# A nanobody against the helical face of guanylate kinase

At the centre of this site on bilaterian guanylate kinase lies a glycine. Having no side chain, it leaves a shallow dip in a helical surface otherwise crowded with charged residues. The binder is a 113-residue nanobody, numbered sequentially along its chain rather than by an antibody scheme.

Target: MRESATGAVMAGPRPVVLSGPSGAGKSTLLKMLMKEFNGLFGFSVSHTTRKPRPGEVNGKDYHYVSREVMQAGISNGEFIEHAEFSGNLYGTSKAAVQEVQARNLICILDIEMQGVKSIKKTDLNPIYISIQPPSMDILEKRLRDRKTESEESLQKRLRAASVDLEISKEPGLFDVVIVNDNLDDAYRELKGALIEEIQTVQGSTKA

Starting design: DVQLQASGGGSVQAGGSLRLSCVASQNLDDFLAMGWYRQVPGSQRERVALIFKKNSLYAGSVEGRFTISRDNAKNSIYLQMNNLKPEDSAVYYCRALDNGSYWGQGTQVTVSS

Modelled complex:
């Protein structure tokens, strides 16, 4: 643990919660960020109760645990968010995020809206960033232009995105809302939101 | 070299208002972000407000009372401080951020009971 000249104990970099509907450009912006600032970011390894698939490695793809262990951890407040999908539990532990912070990396939490609200109830103190399309009409056009799904699937995604957009407007939920109309402008906004954390990590690694 | 000139500090009664100004030596679009920080003797500088493109961030203790803004034509950012409290007394610094970090000279704000 490094002690500053003033005697203060420095905490690790603040984690970043990144949320937004499919088609808003979240993954593209993340790719740009990680390419420009290579080696400054990390992702936490989630827990799951499902069995590993061939080629998956415990501690890298997931922490594979029994349902009993997972439920105990949930009851003990060890998870900042968790959910059930197809009979299996998934979750992000506070310890997994802290492990990334201990490596002096900015932990990216790519989290859907329910997870955002769950993390708000914890003492993790991340930076909350929402990536949104300029309008539902533009999102619909982007999704249709991909030509990758049925009309039924598309309408389901649009309904989910409409709810996400409304929730993103709740006062105090997100620290930063980035409307991705122009990719380069949205990327500069993302960098602006994170520049202090980036400089802190860069200063530590160059010391 | 980036030069930042802060001004507008002074003494005011609790509940009053002040407006800080910071003039940069170059176009504000050259920076990723600009902001205001404050320091009470014996403490580290803390972020008060940050502005970047269409977004602003505020310290919780000043949210709803302080507003950061920019005027690109004047290469300036401002901090409008309303409903000032004695706890807001500090030296205020403006800062610009790009690949580096640049600080202006401090301006003292003193809020009396």
């Amino acid at each position: 643990m490094r002690e500053s000249a003033t005697g203060a104990v420095m905490a690790g970099p603040r984690p970043v919660v990144l949320s937004g509907p499919s088609g808003a450009g979240k993954s593209t912006l993340l790719k740009m960020l990680m390419k420009e600032f290579n080696g400054l970011f990390g992702f936490s390894v989630s827990h799951t109760t499902r069995k590993p698939r061939p080629g998956e490695v415990n501690g890298k793809d997931y922490h594979y645990v029994s349902r009993e262990v997972m439920q105990a951890g949930i009851s003990n407040g060890e998870f900042i968010e968790h959910a059930e999908f197809s009979g299996n539990l998934y979750g992000t532990s506070k310890a997994a995020v802290q492990e990334v912070q201990a490596r002096n990396l900015i932990c990216i939490l790519d989290i859907e809206m329910q997870g955002v609200k769950s993390i708000k109830k914890t003492d993790l103190n991340p930076i909350y960033i929402s990536i949104q399309p300029p309008s539902m009409d533009i999102l619909e056009k982007r999704l249709r232009d991909r030509k990758t799904e049925s009309e039924e699937s598309l309408q389901k995604r649009l309904r989910a995105a409409s709810v996400d957009l409304e929730i993103s407007k709740e006062p105090g939920l997100f620290d930063v809302v980035i409307v991705n109309d122009n990719l380069d402008d949205a990327y500069r906004e993302l960098k602006g939101a994170l520049i202090e954390e980036i400089q802190t990590v860069q200063g530590s690694t160059k010391a | 070299d980036v030069q930042l000139q802060a001004s507008g500090g002074g003494s005011v009664q609790a509940g009053g208002s002040l407006r800080l100004s910071c003039v940069a030596s170059q176009n504000l679009d050259d920076f990723l972000a600009m902001g205001w920080y404050r320091q009470v003797p014996g403490s580290q500088r803390e972020r008060v407000a940050l502005i970047f493109k269409k977004n602003s961030l505020y310290a919780g203790s000043v949210e709803g009372r302080f507003t950061i803004s920019r005027d690109n034509a004047k290469n300036s950012i401002y901090l409008q401080m309303n409903n000032l409290k004695p706890e807001d007394s500090a030296v205020y610094y403006c800062r610009a951020l790009d690949n580096g970090s640049y600080w202006g000279q401090g301006t003292q704000v003193t809020v009396s009971s």

All structures and effects on binding described here are computational predictions, not measurements.

The glycine is the target's G192. With A193 and I195 it offers nonpolar surface among D185, R188, E189, K191, E196 and Q199, while D175, V176 and V177 lie alongside. The nanobody's CDR1 loop meets R188, K191 and I195, and CDR2 reaches from V176 to G192. CDR3 covers I195 and Q199 and joins the framework in holding E196.

Each trial is compared with the parent, the best design so far. Changes always refer to the binder.

## Trial 1: F52R + L57I

In CDR2, F52 rests on the target's V176, E189, G192 and A193, and L57 on D175 and V176. With both replaced, the modelled interface deteriorates.

R52 keeps only G192 and A193, and I57 merely grazes D175. The binder's K54 gains a salt bridge to E189, but its N55 lets go of V176 and V177. Thinner nonpolar packing may be the cost, though the two changes cannot be separated.

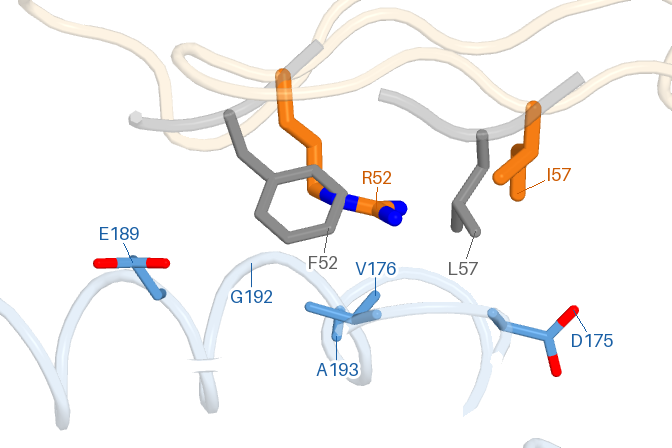
F52R + L57I beside target D175, V176, E189, G192 and A193, with old side chains gray, new ones orange and target residues blue. Throughout, dashed lines are the polar contacts of just the one model drawn; only those that persist from model to model count as bonds in the text.

## Trial 2: F52N

This change exchanges the ring lying over G192 and A193 for a short amide. Predicted affinity is far lower.

The model finds no reliable placement for the nanobody. Asparagine is probably too polar, and perhaps too short, to cover this patch.

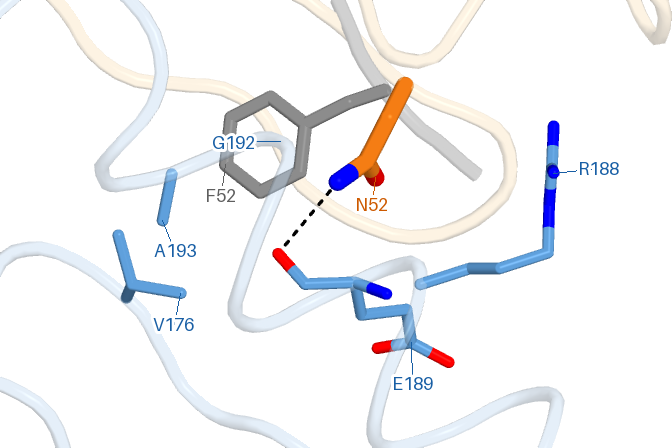
F52N near target V176, E189, G192 and A193.

## Trial 3: D30N + K53T

D30 in CDR1 has no lasting contact with the target. K53 in CDR2 leans on E189, close to the like charge of R188. The pair of changes is predicted to boost binding and becomes the parent.

T53 hydrogen-bonds to E189, and neighbouring K54 now packs against that glutamate and adds a backbone hydrogen bond. Relief of repulsion from R188 is a plausible reason. N30 still makes no steady contact, but its contribution cannot be excluded.

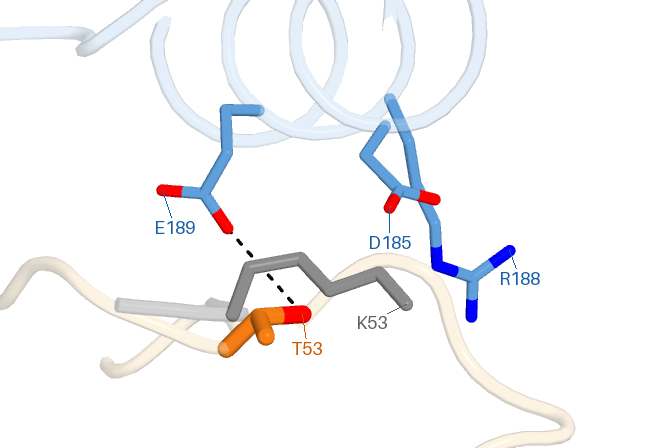
K53T with target D185, R188 and E189.

## Trial 4: N55D + S101N

N55 in CDR2 touches V176 and hydrogen-bonds to E189 and the backbone of V177, whereas S101 in CDR3 only brushes Q199. The modelled interface deteriorates sharply.

No convincing bound arrangement emerges. Aspartate would put a negative charge beside E189 and remove a side-chain hydrogen-bond donor, making it the likelier cause, although it is not tested alone.

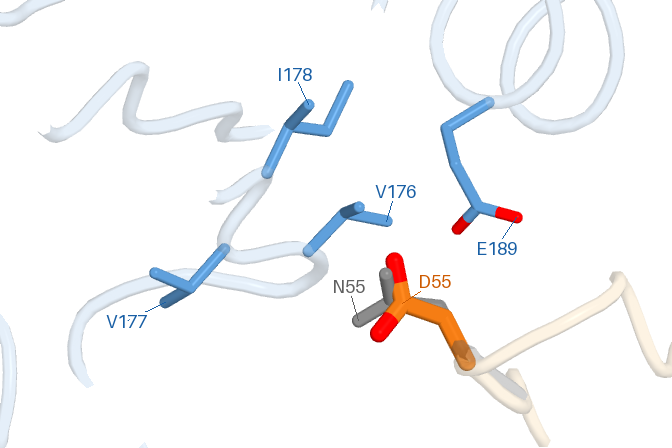
N55D laid onto the parent's pose, near target V176, V177, I178 and E189.

## Trial 5: A33Y

A33 in CDR1 makes only glancing contact with G192 and I195. Tyrosine here is predicted to diminish binding.

Y33 packs against K191 and G192 and hydrogen-bonds to the R188 backbone, and the binder's L97 gains contact with Q199. However, D29 and F31 lose their backbone hydrogen bonds to R188, and L32 leaves K191. The large ring appears to displace the rest of its loop.

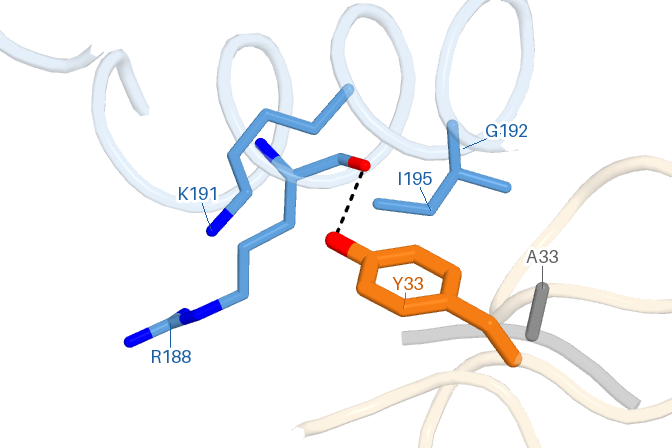
A33Y beside target R188, K191, G192 and I195.

## Trial 6: N55K

Lysine replaces the asparagine that links V176, V177 and E189. Predicted affinity is lower.

K55 keeps the bond to V177 and forms a salt bridge with E189, but K54 loses its packing and backbone hydrogen bond there. The long side chain seems to gain its charge pairing at the expense of the loop's fit.

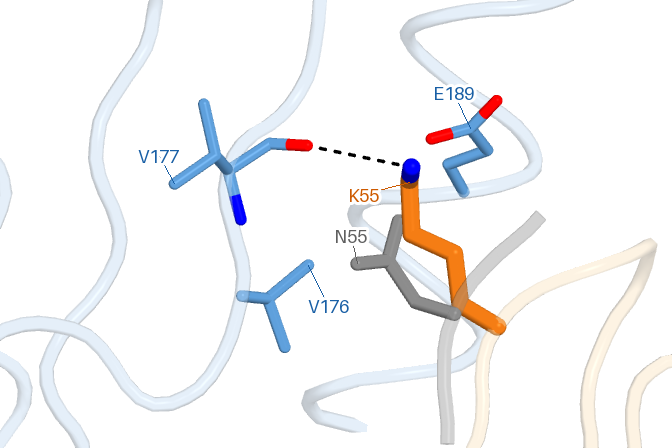
N55K with target V176, V177 and E189.

## Trial 7: L97R

L97 in CDR3 lies against the target's I195. With arginine in its place, the modelled interface deteriorates badly.

R97 turns to a salt bridge with E196 and a hydrogen bond with Q199. The I195 contact disappears, as does the backbone bond from the binder's G100 to Q199. E196 already pairs with the binder's R47 and R95, so another positive partner probably cannot repay the lost hydrophobic contact.

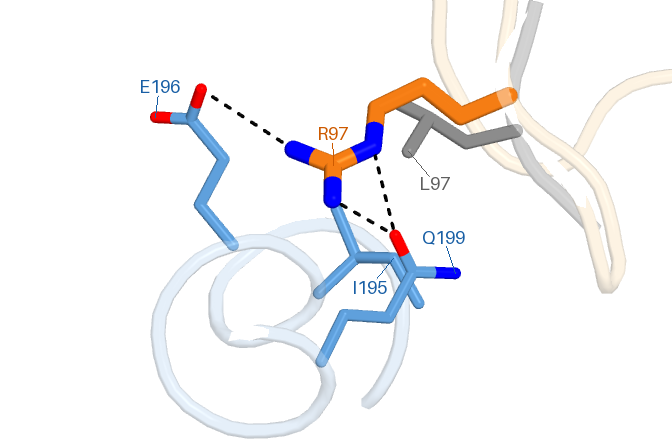
L97R near target I195, E196 and Q199.

## Trial 8: L57M

Methionine takes the place of the leucine resting on D175 and V176. The modelled interface improves, and the change is carried forward.

M57 packs on D175 and reaches A193. Its unbranched, flexible chain probably extends toward the helix more easily than leucine can, while remaining nonpolar.

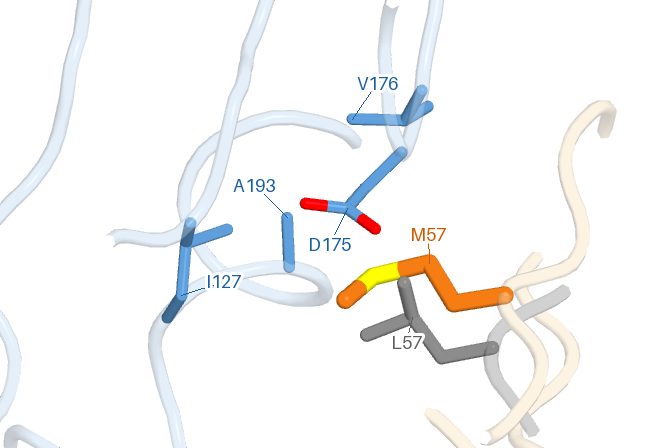
L57M among target I127, D175, V176 and A193.

## Trial 9: F52Y + N55D

In this parent, F52 covers E189, G192 and A193, while N55 touches V176 and bonds to V177 and E189. Changing both is predicted to diminish binding severely.

The model cannot settle on a bound position. Both variants carrying D55 share this result, which fits repulsion from E189 and leaves the effect of tyrosine's hydroxyl unknown.

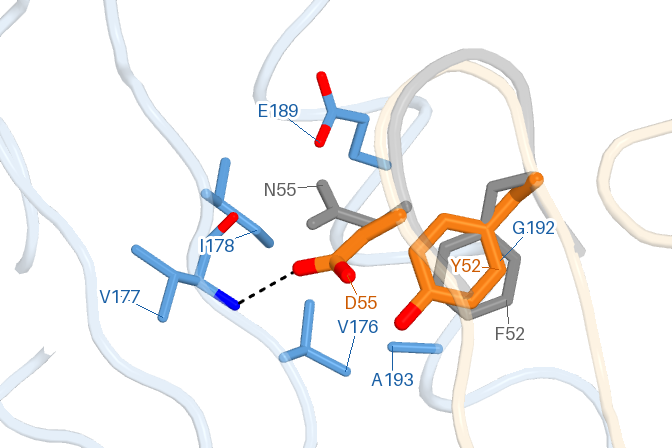
F52Y + N55D near target V176, V177, E189, G192 and A193.

## Trial 10: F52M

The ring over E189, G192 and A193 gives way to methionine. Predicted affinity is higher, and this design becomes the parent.

M52 packs on just G192 and A193, and N55 loses its bond to V177, so the contacts alone do not explain the gain. A pliable nonpolar chain may fit the dip better than a rigid ring. R52 reached the same residues in trial 1, suggesting that the chemistry of the contact matters too.

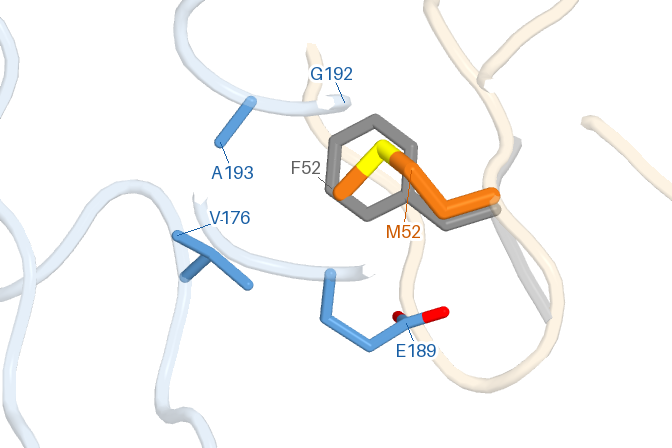
F52M with target V176, E189, G192 and A193.

## Trial 11: N55S

N55 now touches V176 and hydrogen-bonds to E189, partly through backbone atoms. With serine, predicted affinity is essentially unchanged, so the parent stays.

S55 preserves the bonding to E189 but gives up V176. A small, neutral hydrogen-bond donor appears to be enough here.

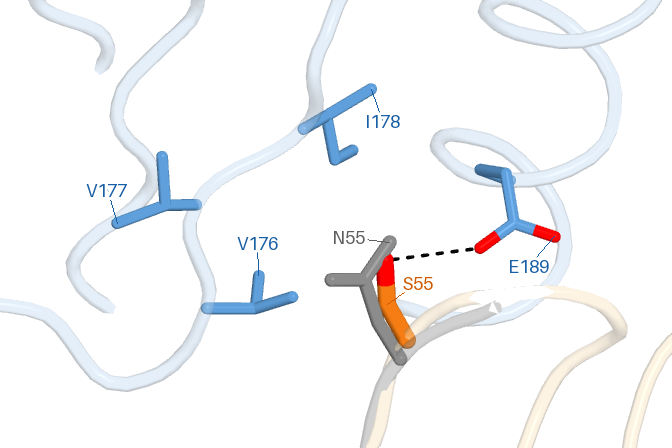
N55S beside target V176, V177, I178 and E189.

## Trial 12: F31I + L32I

In CDR1, F31 makes a backbone hydrogen bond to R188, and L32 lies against R188, K191 and I195. The modelled interface holds about level, and neither change is kept.

I31 retains the backbone bond, which presumably needs no ring. I32 loses I195 but still meets R188 and K191, whose aliphatic stems can accommodate a nonpolar neighbour.

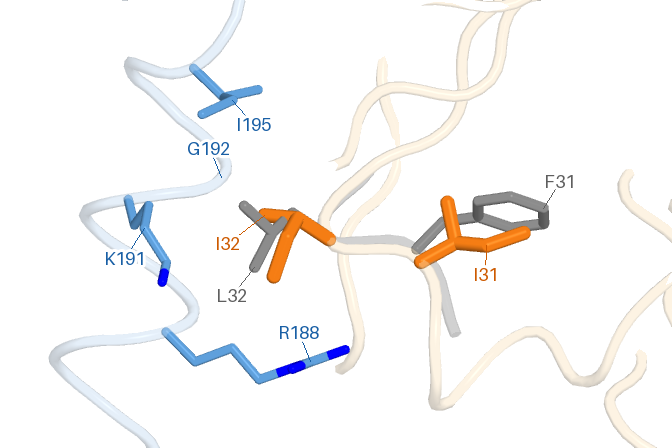
F31I + L32I with target R188, K191, G192 and I195.

## Trial 13: N55W

Tryptophan replaces the asparagine that touches V176 and bonds to E189. The change is predicted to diminish binding greatly.

W55 spreads over V176, G192 and A193 without bonding to E189. M52 loses A193, T53 loses its backbone bond to E189, and K54 switches its salt bridge from the target's D185 to E189. The bulky ring probably competes for the surface that M52 occupies.

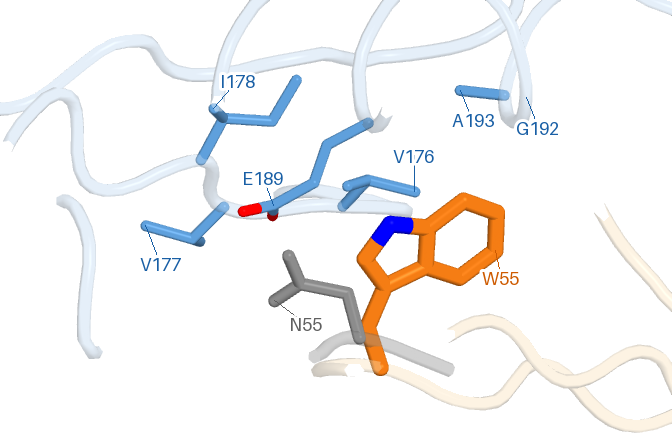
W55 replacing N55 near target V176, E189, G192 and A193.

## Trial 14: L32F + R95L

L32 packs on R188, K191 and I195, and R95 at the base of CDR3 forms a salt bridge with E196. With both changed, predicted affinity is lower.

F32 keeps the leucine's contacts and adds G192. L95 has no stable partner, and framework Y37 also loses its hold on E196. Weaker polar support for that glutamate is the likelier explanation, though neither change is isolated.

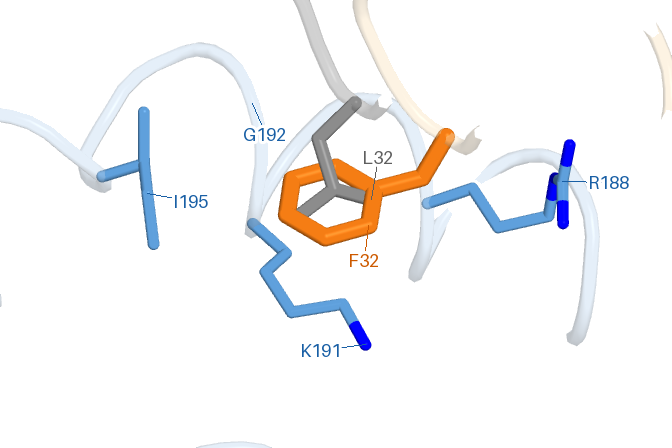
L32F beside target R188, K191, G192 and I195.

## Trial 15: M52Q + T53Y

M52 covers G192 and A193, and T53 makes a backbone hydrogen bond to E189. The modelled interface deteriorates markedly.

Q52 bonds to the E189 backbone and touches G192 but leaves A193, while Y53 only packs on E189. N55 regains V177, yet K54 loses its hold on both D185 and E189. Polarity at 52, bulk at 53, or both may unsettle the loop.

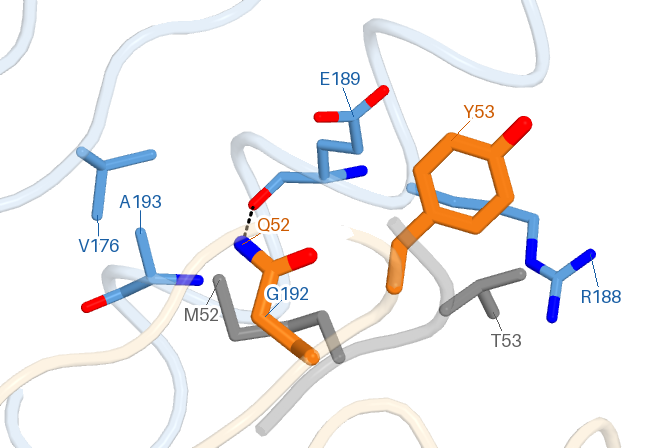
M52Q + T53Y near target V176, R188, E189, G192 and A193.

## Trial 16: L50S + T53N

L50 in CDR2 skims G192 and A193, while T53 bonds to E189 through backbone atoms. Together the changes are predicted to diminish binding.

N53 keeps that bond and N55 regains V177, but S50 makes no lasting contact and K54 loses its salt bridge to D185. That loss, or reduced nonpolar cover near the glycine, could account for the result.

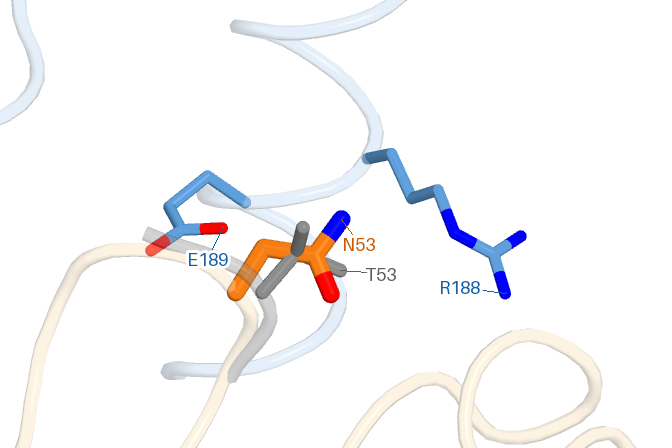
T53N with target R188 and E189.

## The resulting design

The best design comes from trial 10 and carries D30N + F52M + K53T + L57M. Its interface is modelled with confidence, and its predicted affinity is far higher than that of the starting design.

Final design: DVQLQASGGGSVQAGGSLRLSCVASQNLDNFLAMGWYRQVPGSQRERVALIMTKNSMYAGSVEGRFTISRDNAKNSIYLQMNNLKPEDSAVYYCRALDNGSYWGQGTQVTVSS

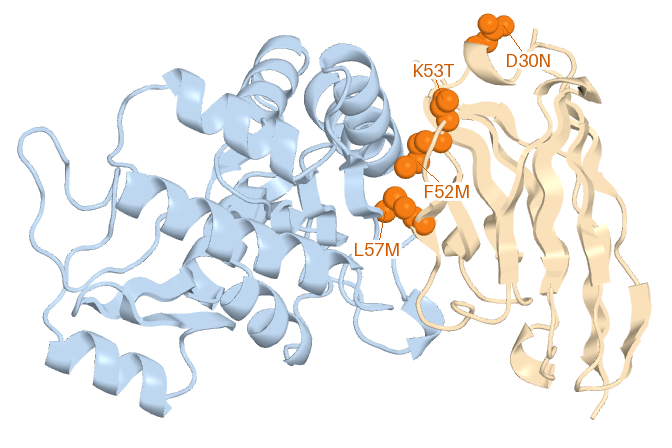
The whole final complex, with the target pale blue, the binder pale orange and side chains that differ from the start as orange spheres.

## What this target wants

The predictions favor flexible nonpolar side chains over the target's G192, A193 and V176, with methionine the best tried at binder positions 52 and 57. They also favor keeping L97 against I195 and an aliphatic residue at 32 against R188 and K191.

Around E189, they favor compact, neutral hydrogen-bonding residues: threonine at 53 and asparagine or serine at 55, with K54 free to reach D185. E196 is best left with Y37, R47 and R95. Backbone hydrogen bonds from CDR1 to R188 and from CDR3 to Q199 secure the edges.

The models argue against polar residues at 52, bulk at 33 or 55, arginine at 97 and, probably, a negative charge at 55. On this surface, a new salt bridge or a larger ring is not expected to help if it displaces the contacts around it.